# Nanobody variants on a helical surface of DGCR6

The nanobody covered a largely helical surface of protein DGCR6 from Chelicerata, where leucine, isoleucine, valine and methionine side chains lay among glutamines and charged residues.

Target sequence: MNNYLTHTGPLSRAGTSASSVGLSNVLPDDLAKKERLQQRHYALFSELQQMAKDVPLNCQQRLPYELLSSLANSLLDGTVFDIVRGLKDIQMMEEQGLMETRRNVVKSQADTKIELMRRQKEQKEALLSSGAQNVDFINMAQDREFKALDQMHKEELVRVDMKIITQLDQLVSEQQVVLEKAGVPGFFVTNSPMEISIQMQLLKFIARLADSALFTSPL

Starting nanobody sequence: EVQLVESGGGVVQPGRSLRLSCAASGFFLIMYVMSWVRQAPGKGLEWIGDIYARGIDYYNPSLKSLVTISRDDSTNTLYLQMNSLRAEDTAIYYCAKSKLLGFEFFDLWGKGTLVTVSS

Here is the predicted structure of the unmutated complex.
């Protein structure tokens, strides 16, 4: 539906029509607000439907009209846009911190390997100066030492990465809780990759809508 | 520099297997959703599968029995194993990055690697 509204008139019959008994508390200004809300809902719903066509087919099947209409309704007052903006800021900050943590471990490991190589060079020079002629034996022993350090570093990275993954899982869960408590349709705590993928698509839609003055202006 | 570089493509006979690589720099694969996507000549993009931060993978159902996605976090490298290759698997294969927490999907792509399946 590309038509948002066919009713064009200003307040023409507020409180005087035959329907006024059933609408006795509805002022002309209130009717204009309801009309603007309905127009905004149709516009939001239309945009959500359009964006839903651009997602992978298996995700499209999990984005029914009922969900998108409910989501459009939840976006009308603009508070969800503020929540999503805050979540994006939190995600950016936490992502940067986790990146720096891993980068620092890798840097420290590289420095340790450089120091080992320096000590191995001095060790080999000392042994050759003392008359040792078993170069292949020295090289083999030093290779075993380097490989042992490398294995220890790999095991350290596994532990660091498990901590990072745990923190990322916590961030996903916290995001789900915030949006669920705010009543945003389609958000709940889950570990299912498909359900998470759908939630990530909904966040992308909300963020794109938040960039539009059409949907963020006061009613 | 933030980039993805695919490699391992080439000419391969039908029925054979091939493993593609995608080297990442400037970010760590474990923090993102990584995807393989392909484009056959004259066709649109076809999603192959995703691998998540926890190592859980998800595949296009039509390709699930033929492909496996894996990741080596120590080398920051993503892999696509393809088995029993057919002529219709001829395509440019891309790896792509998406944020785990939403907001940006496929915000970084590799240049692609060409796979040609022919006798």
């Amino acid at each position: 539906m590309n038509n948002y509204l066919t009713h064009t008139g200003p307040l023409s019959r507020a409180g005087t029509s035959a329907s006024s008994v059933g609408l006795s508390n509805v002022l002309p200004d209130d009717l204009a607000k309801k009309e603007r809300l309905q127009q905004r809902h149709y516009a939001l719903f239309s945009e959500l439907q359009q964006m839903a066509k651009d997602v992978p087919l298996n995700c499209q099947q999990r984005l029914p009209y009922e969900l998108l209409s409910s989501l459009a309704n939840s976006l009308l007052d603009g508070t969800v846009f503020d929540i999503v903006r805050g979540l994006k800021d939190i995600q950016m900050m936490e992502e940067q911190g986790l990146m720096e943590t891993r980068r620092n471990v890798v840097k420290s490991q590289a420095d340790t390997k450089i120091e080992l190589m320096r000590r191995q060079k001095e060790q080999k020079e000392a042994l050759l100066s003392s008359g040792a002629q078993n170069v292949d034996f020295i090289n083999m022993a030093q290779d075993r030492e380097f490989k042992a350090l490398d294995q220890m570093h790999k095991e350290e990275l596994v532990r660091v990465d498990m901590k990072i993954i745990t923190q990322l899982d916590q961030l996903v869960s916290e995001q789900q809780v915030v949006l669920e408590k705010a009543g945003v349709p389609g958000f709940f705590v889950t570990n299912s990759p498909m359900e998470i993928s759908i939630q990530m698509q909904l966040l992308k839609f909300i963020a794109r809508l938040a960039d539009s003055a059409l949907f963020t202006s006061p009613l | 520099e933030v980039q993805l570089v695919e490699s391992g493509g080439g000419v391969v006979q039908p029925g054979r297997s091939l493993r593609l690589s995608c080297a990442a720099s400037g970010f760590f694969l474990i923090m993102y959703v990584m995807s393989w996507v392909r484009q056959a000549p004259g066709k649109g993009l076809e999603w192959i599968g995703d691998i998540y931060a926890r190592g859980i993978d998800y595949y296009n159902p039509s390709l699930k029995s033929l492909v496996t996605i894996s990741r080596d976090d120590s080398t920051n490298t993503l892999y696509l194993q393809m088995n029993s290759l057919r002529a219709e698997d001829t395509a440019i294969y891309y790896c792509a990055k998406s944020k785990l927490l939403g907001f940006e999907f496929f915000d970084l792509w590799g240049k692609g690697t060409l796979v040609t399946v022919s006798s």

All structures and effects on binding described here came from computation, not from experiment. Residues are numbered sequentially along each chain, rather than by an antibody convention.

In the starting design, the binding loop CDR1 lay against the target around Met99 and Ile164, CDR2 reached Ile165, Asp169 and Pro193, and CDR3 met the helices bearing Gln91, Val172 and Met200. Each variant was made from the best design so far and compared with it.

## The CDR1 and CDR2 side of the interface

The first variant changed binder tyrosine 52 to arginine in CDR2. The tyrosine had rested against target Pro193 and hydrogen-bonded to its backbone. The variant scored above the starting design and was carried forward. Arg52 only grazed target Pro193 and Ser197, and binder Phe27 lost its contact with target Met99, so the contacts did not explain the gain.

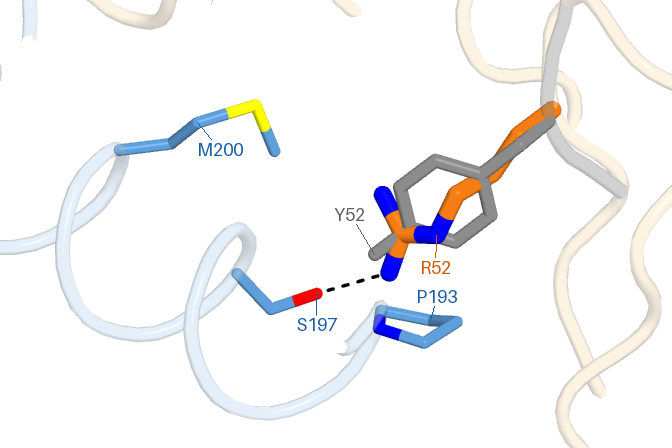
Tyrosine 52 to arginine near target Pro193, Ser197 and Met200, with the old side chain gray, the new one orange and target residues blue. Only one of the repeated predictions is pictured each time, with dashes for its possible hydrogen bonds; some don't hold up in repeat predictions, and the text doesn't count them.

In CDR1, the next change was methionine 31 to phenylalanine, at a position touching target Glu95, Leu98, Met99 and Leu168. It was predicted to stabilize the complex and was kept. The ring retained the three nonpolar partners and exchanged Glu95 for Ile164, probably filling this hydrophobic patch better than the flexible methionine. Elsewhere, binder Asp73 lost a hydrogen bond to target Arg102, while framework Leu45 gained contacts with target Pro56 and Leu57.

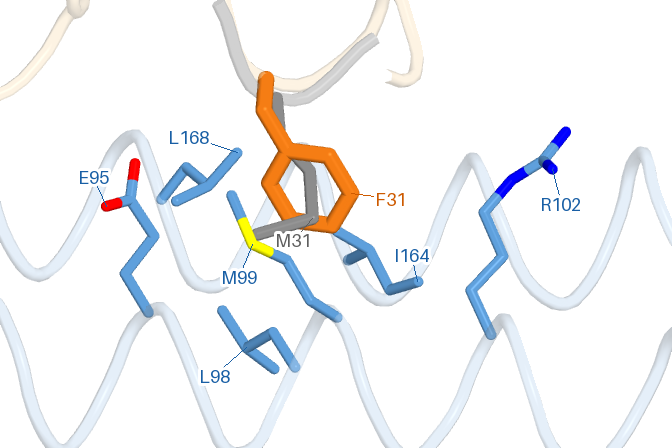
Methionine 31 to phenylalanine, with target Glu95, Leu98, Met99, Ile164 and Leu168.

Binder Ala53 in CDR2 sat against target Ile165. Changing alanine 53 to leucine was predicted to be highly damaging, and alanine stayed. The leucine reached target Leu168 and Asp169 as well as Ile165, but the framework contacts of Leu45 disappeared. The larger side chain may have crowded the helix despite touching more of it.

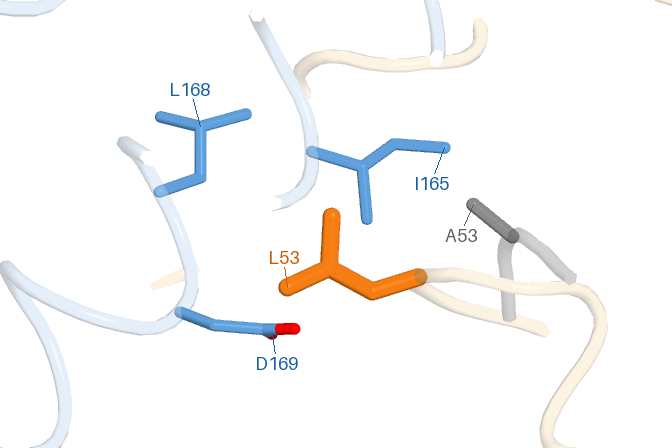
Alanine 53 to leucine, with target Ile165, Leu168 and Asp169.

Phenylalanine 28 to proline replaced a CDR1 ring that lay along target Arg102 and Arg103. This variant scored below the best design so far and was set aside. Proline touched only Arg102, and the Leu45 contacts were again lost. A broad aromatic face probably suited the long arginine side chains better, and proline may also have constrained the loop.

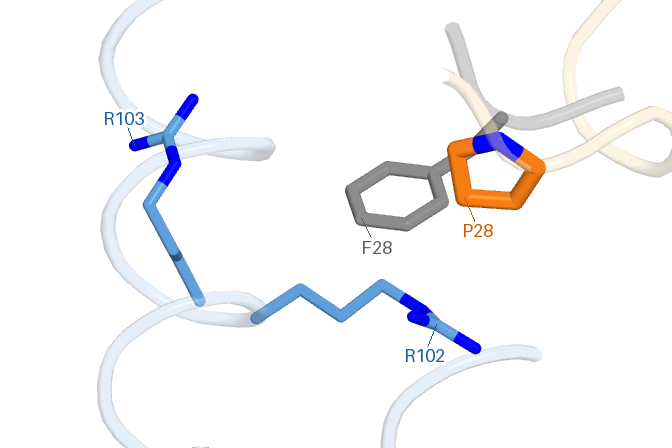
Phenylalanine 28 to proline beside target Arg102 and Arg103.

Binder Tyr32 made only a glancing contact with target Met99 at this stage. The change of tyrosine 32 to methionine was predicted to destabilize the complex greatly and was not kept. Met32 had no lasting target contact, and Leu45 lost its partners, although binder Phe103 gained target Gln91 and Gln175. The contacts did not account for so large a penalty; the ring may have helped to shape the loops.

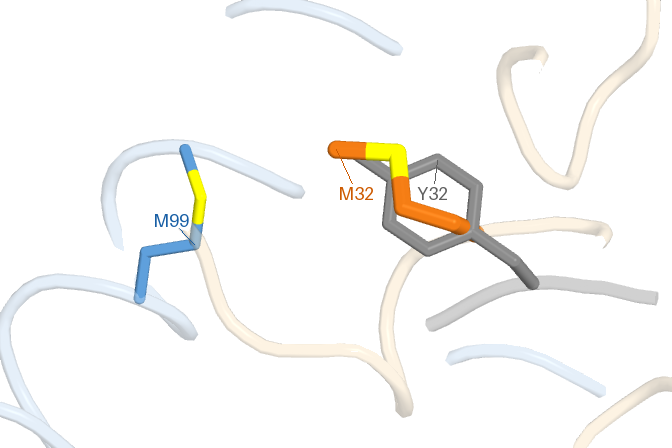
Tyrosine 32 to methionine beside target Met99.

Another variant combined phenylalanine 28 to proline, phenylalanine 31 to methionine and aspartate 57 to threonine. Binder Phe28 had touched target Arg102 and Arg103, Phe31 had occupied the hydrophobic patch, and Asp57 had no regular partner on the target. The combination scored far below the best design so far. Pro28 again lacked Arg103, Met31 touched the patch plus Glu95, and Thr57 stayed out of contact. The loss agreed with the earlier single changes at 28 and 31, but the share of each change was unknown.

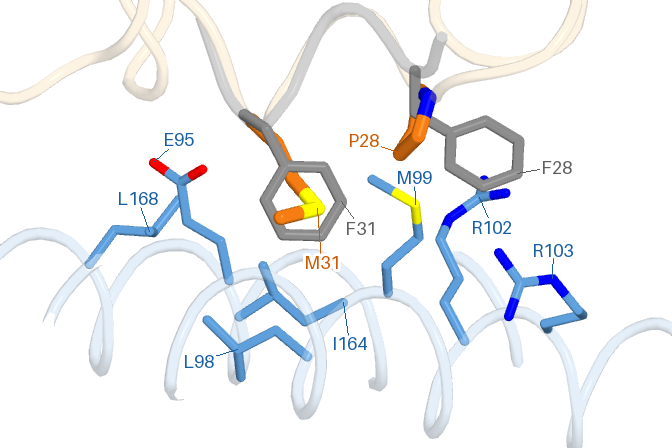
Phenylalanine 31 to methionine and phenylalanine 28 to proline, with target Leu98, Met99, Arg102, Arg103, Ile164 and Leu168.

## CDR3 and its neighboring loops

Phenylalanine 31 to serine was next combined with leucine 100 to phenylalanine and phenylalanine 106 to threonine. Binder Phe31 had covered the patch around target Leu98, Leu100 had touched target Leu168 and Val172, and Phe106 had met target Pro56. Together the changes were predicted to be severely damaging, and none was kept. The nanobody could not be placed reliably, so no new contacts could be assigned. Trading aromatic rings for small polar groups may have contributed, as may the added bulk at 100.

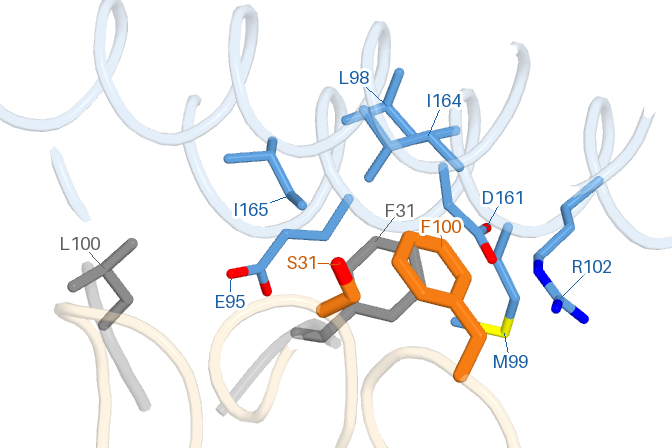
Phenylalanine 31 to serine and leucine 100 to phenylalanine, with target Glu95, Leu98, Met99, Ile164 and Ile165.

Within CDR3, one variant changed leucine 101 to tyrosine, phenylalanine 103 to glutamine and phenylalanine 105 to methionine. Leu101 had touched target Gln91, Glu95, Leu171 and Val172, with a backbone hydrogen bond to Gln175. Phe103 had lain among target Val84, Leu87, Lys88, Leu203 and Ala207, and Phe105 against Met200, Gln201 and Lys204. The set was predicted to be advantageous, and this variant became the best design so far.

Tyr101 contacted target Val172, Gln175, Gln176, Ile196, Gln199, Met200 and Leu203, and hydrogen-bonded to Gln199 and, through the backbone, to Gln91. A ring with a polar tip plausibly suited this mixed pocket. Gln103 touched target Lys88, Leu203, Lys204 and Ala207, Met105 kept its predecessor's neighbors, and no change could be credited alone. The Leu45 contacts vanished here too, suggesting that they were dispensable.

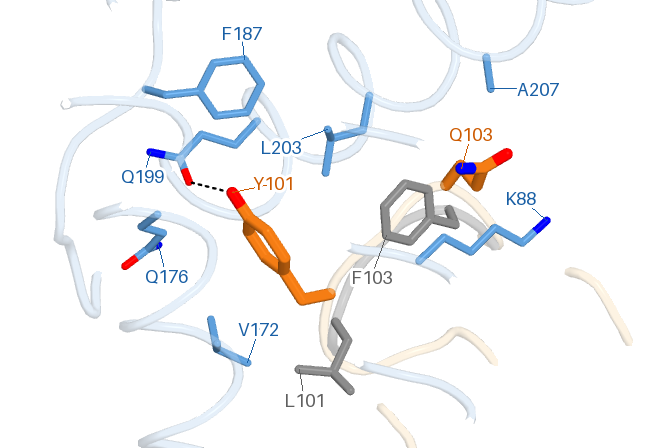
Leucine 101 to tyrosine and phenylalanine 103 to glutamine, with target Lys88, Val172, Gln176, Gln199, Leu203 and Ala207.

The next variant spanned all three loops, with phenylalanine 28 to proline, alanine 53 to leucine and tyrosine 101 to leucine. The old residues had contacted the target's arginine pair, Ile165 and the Gln199 pocket, respectively. It scored far below the best design so far. The nanobody moved on the target, leaving Pro28 against Arg102, Leu53 skimming Leu168 and Asp169, and Leu101 against Gln91, Val172 and Met200. Crowding at 53 and the loss of both rings could each have played a part.

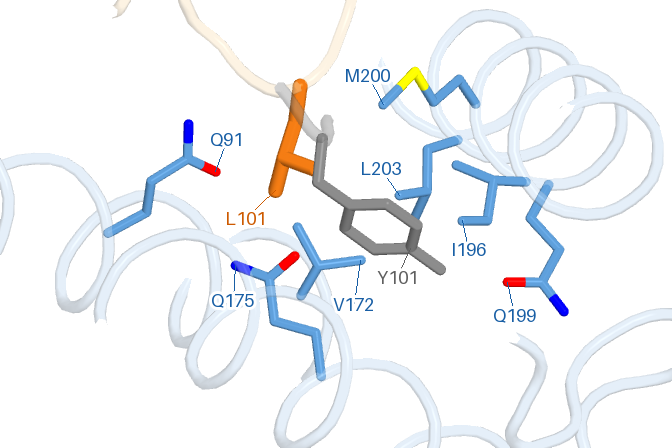
Tyrosine 101 to leucine, with target Gln91, Val172, Ile196, Gln199 and Met200.

Tyrosine 32 to aspartate, glycine 102 to aspartate and methionine 105 to leucine were then made together. Binder Tyr32 had rested on target Met99, Gly102 had brushed Gln91, Met200 and Leu203, and Met105 had lain along Met200, Gln201 and Lys204. These changes were predicted to destabilize the complex strongly and were dropped. In a shifted arrangement, Asp32 had no persistent partner, Asp102 lightly touched target Lys204, and Leu105 only grazed target Asp54, Gln201 and Lys204. Binder Tyr101 also lost its hydrogen bond to Gln91. Placing charges beside nonpolar surface was a possible cause, though none of the changes was isolated.

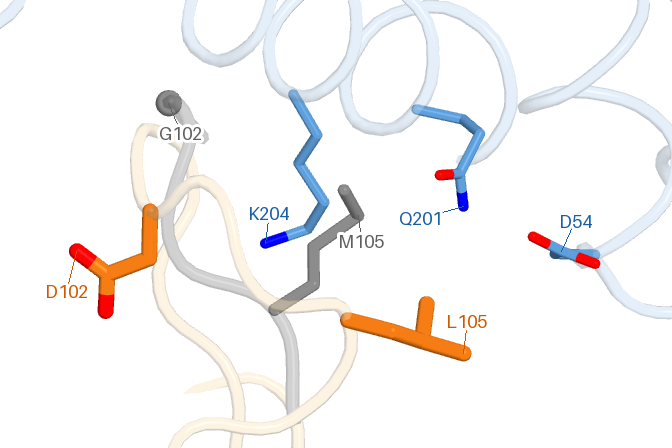
Methionine 105 to leucine and glycine 102 to aspartate near target Asp54, Gln201 and Lys204, with the old binder superimposed on the new pose.

## The target surfaces around Gln199 and Ile165

Tyrosine 101 to leucine was also made alone, replacing the binder residue that filled the pocket and hydrogen-bonded to target Gln199. The result scored far below the best design so far. Leu101 touched target Gln91, Glu95, Leu171 and Val172 but did not reach Ile196, Gln199, Met200 or Leu203. Tyrosine, which was retained, probably mattered because it bridged the helices and supplied a hydroxyl group that leucine lacks.

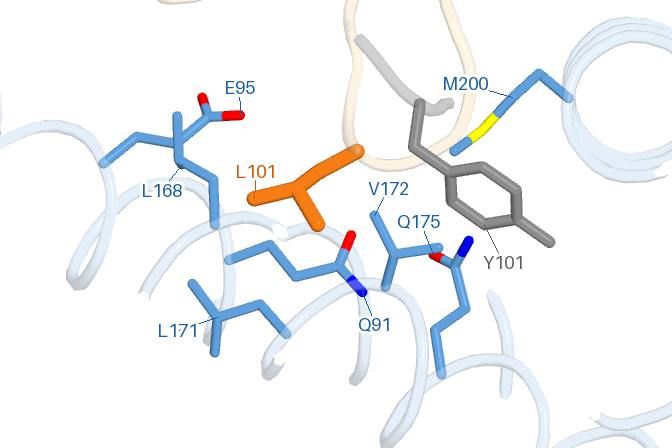
Tyrosine 101 to leucine, with target Gln91, Glu95, Leu171, Val172, Gln175 and Met200.

Alanine 53 to leucine was repeated as a single change with the altered CDR3 in place, where the alanine still touched target Ile165. A heavily damaging effect was predicted, and no dependable binding arrangement emerged. The similar outcome with either CDR3 supported the inference that there was little room beside Ile165.

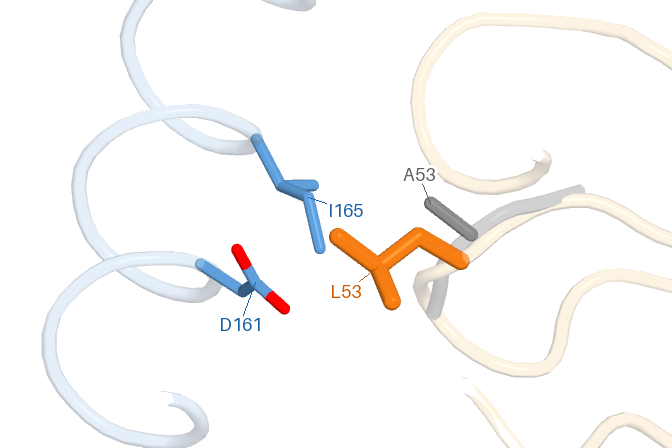
Alanine 53 to leucine near target Asp161 and Ile165, with the variant superimposed on the earlier design's pose.

## The helix bearing Met200 and Lys204

A further variant joined alanine 53 to leucine and tyrosine 101 to leucine with methionine 105 to phenylalanine. The replaced residues had met target Ile165, the Gln199 pocket and the stretch from Met200 to Lys204, respectively. It scored far below the best design so far, and its position on the target was too uncertain for contacts to be read. Both leucine changes had carried large predicted penalties alone, so either might have sufficed.

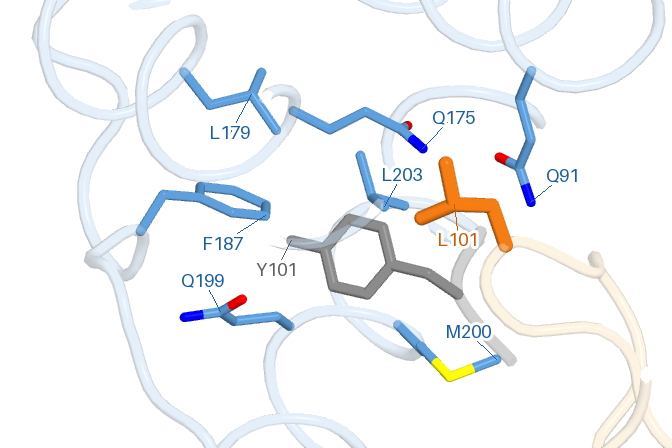
Tyrosine 101 to leucine near target Gln175, Phe187, Gln199, Met200 and Leu203, with the variant superimposed on the earlier design's pose.

Alanine 53 to leucine and tyrosine 101 to leucine, at the same Ile165 and pocket sites, were then combined with glutamine 103 to phenylalanine. Binder Gln103 had touched target Lys88, Leu203, Lys204 and Ala207. This set was predicted to destabilize the complex severely. Leu53 met target Ile165 and Asp169, Leu101 lay by Gln91, Leu171 and Val172, and Phe103 contacted Val84, Leu87, Lys88, Gln91 and Leu203. The ring's nonpolar contacts apparently could not offset the leucines, and its own effect remained unresolved.

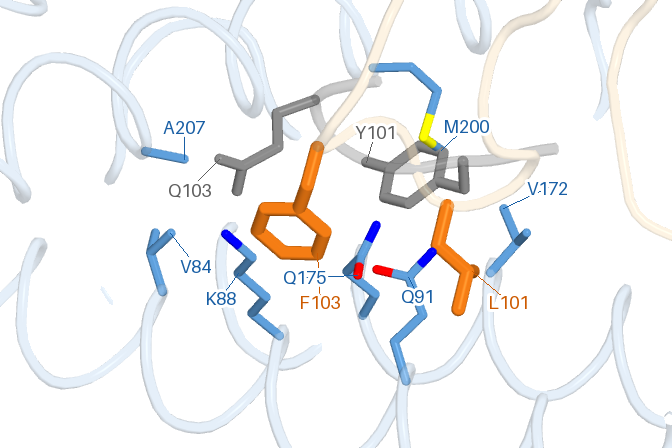
Tyrosine 101 to leucine and glutamine 103 to phenylalanine, with target Val84, Lys88, Gln91, Val172, Gln175 and Ala207.

Methionine 105 to phenylalanine, made alone, altered the binder side chain lying along target Met200, Gln201 and Lys204. It was predicted to be very damaging, and methionine stayed. Phe105 only brushed Lys204 as the nanobody shifted, and binder Lys99 lost its salt bridge to target Glu95 and approached the like-charged Lys88. Phenylalanine had fitted here alongside Leu101 and Phe103, so the preference for flexible methionine probably depended on the rest of the loop.

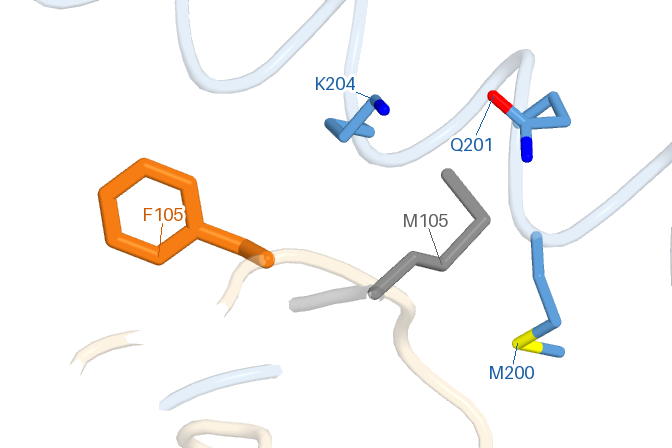
Methionine 105 to phenylalanine, with target Met200, Gln201 and Lys204.

## The interface as a whole

The best design overall carried tyrosine 52 to arginine, methionine 31 to phenylalanine, leucine 101 to tyrosine, phenylalanine 103 to glutamine and phenylalanine 105 to methionine. It scored far above the starting design, and its interface was predicted with confidence.

Final nanobody sequence: EVQLVESGGGVVQPGRSLRLSCAASGFFLIFYVMSWVRQAPGKGLEWIGDIRARGIDYYNPSLKSLVTISRDDSTNTLYLQMNSLRAEDTAIYYCAKSKLYGQEMFDLWGKGTLVTVSS

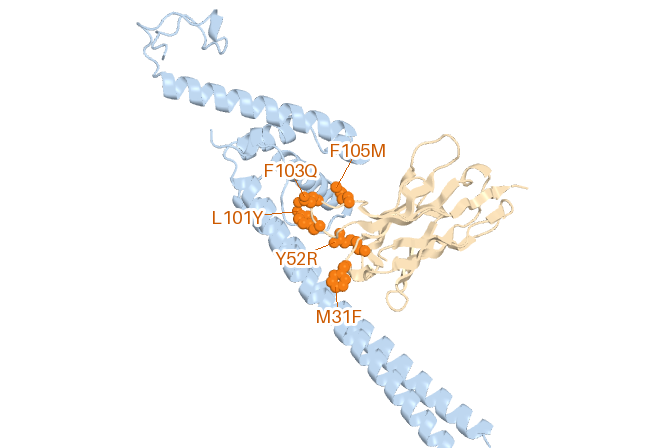
The final complex, with the target pale blue, the binder pale orange and side chains that differ from the start as orange spheres.

The predictions favored aromatic residues in CDR1: Phe31 in the target patch of Leu98, Met99, Ile164 and Leu168, Phe28 against Arg102 and Arg103, and Tyr32 beside Met99. In CDR2 they favored a small alanine at 53 and, for unclear reasons, arginine over tyrosine at 52. In CDR3 they favored a hydrogen-bonding tyrosine at 101 in the Gln199 pocket, together with a flexible methionine at 105. Binder Gln103 and the salt bridges from Arg54 to target Asp169 and from Lys99 to target Glu95 belonged to the modelled interface but were not tested separately.

The predictions argued against leucine at 53 or 101, proline at 28, methionine at 32 and, in the final loop, phenylalanine at 105. Serine at 31 and aspartates at 32 and 102 also warranted caution, although they appeared only alongside other changes.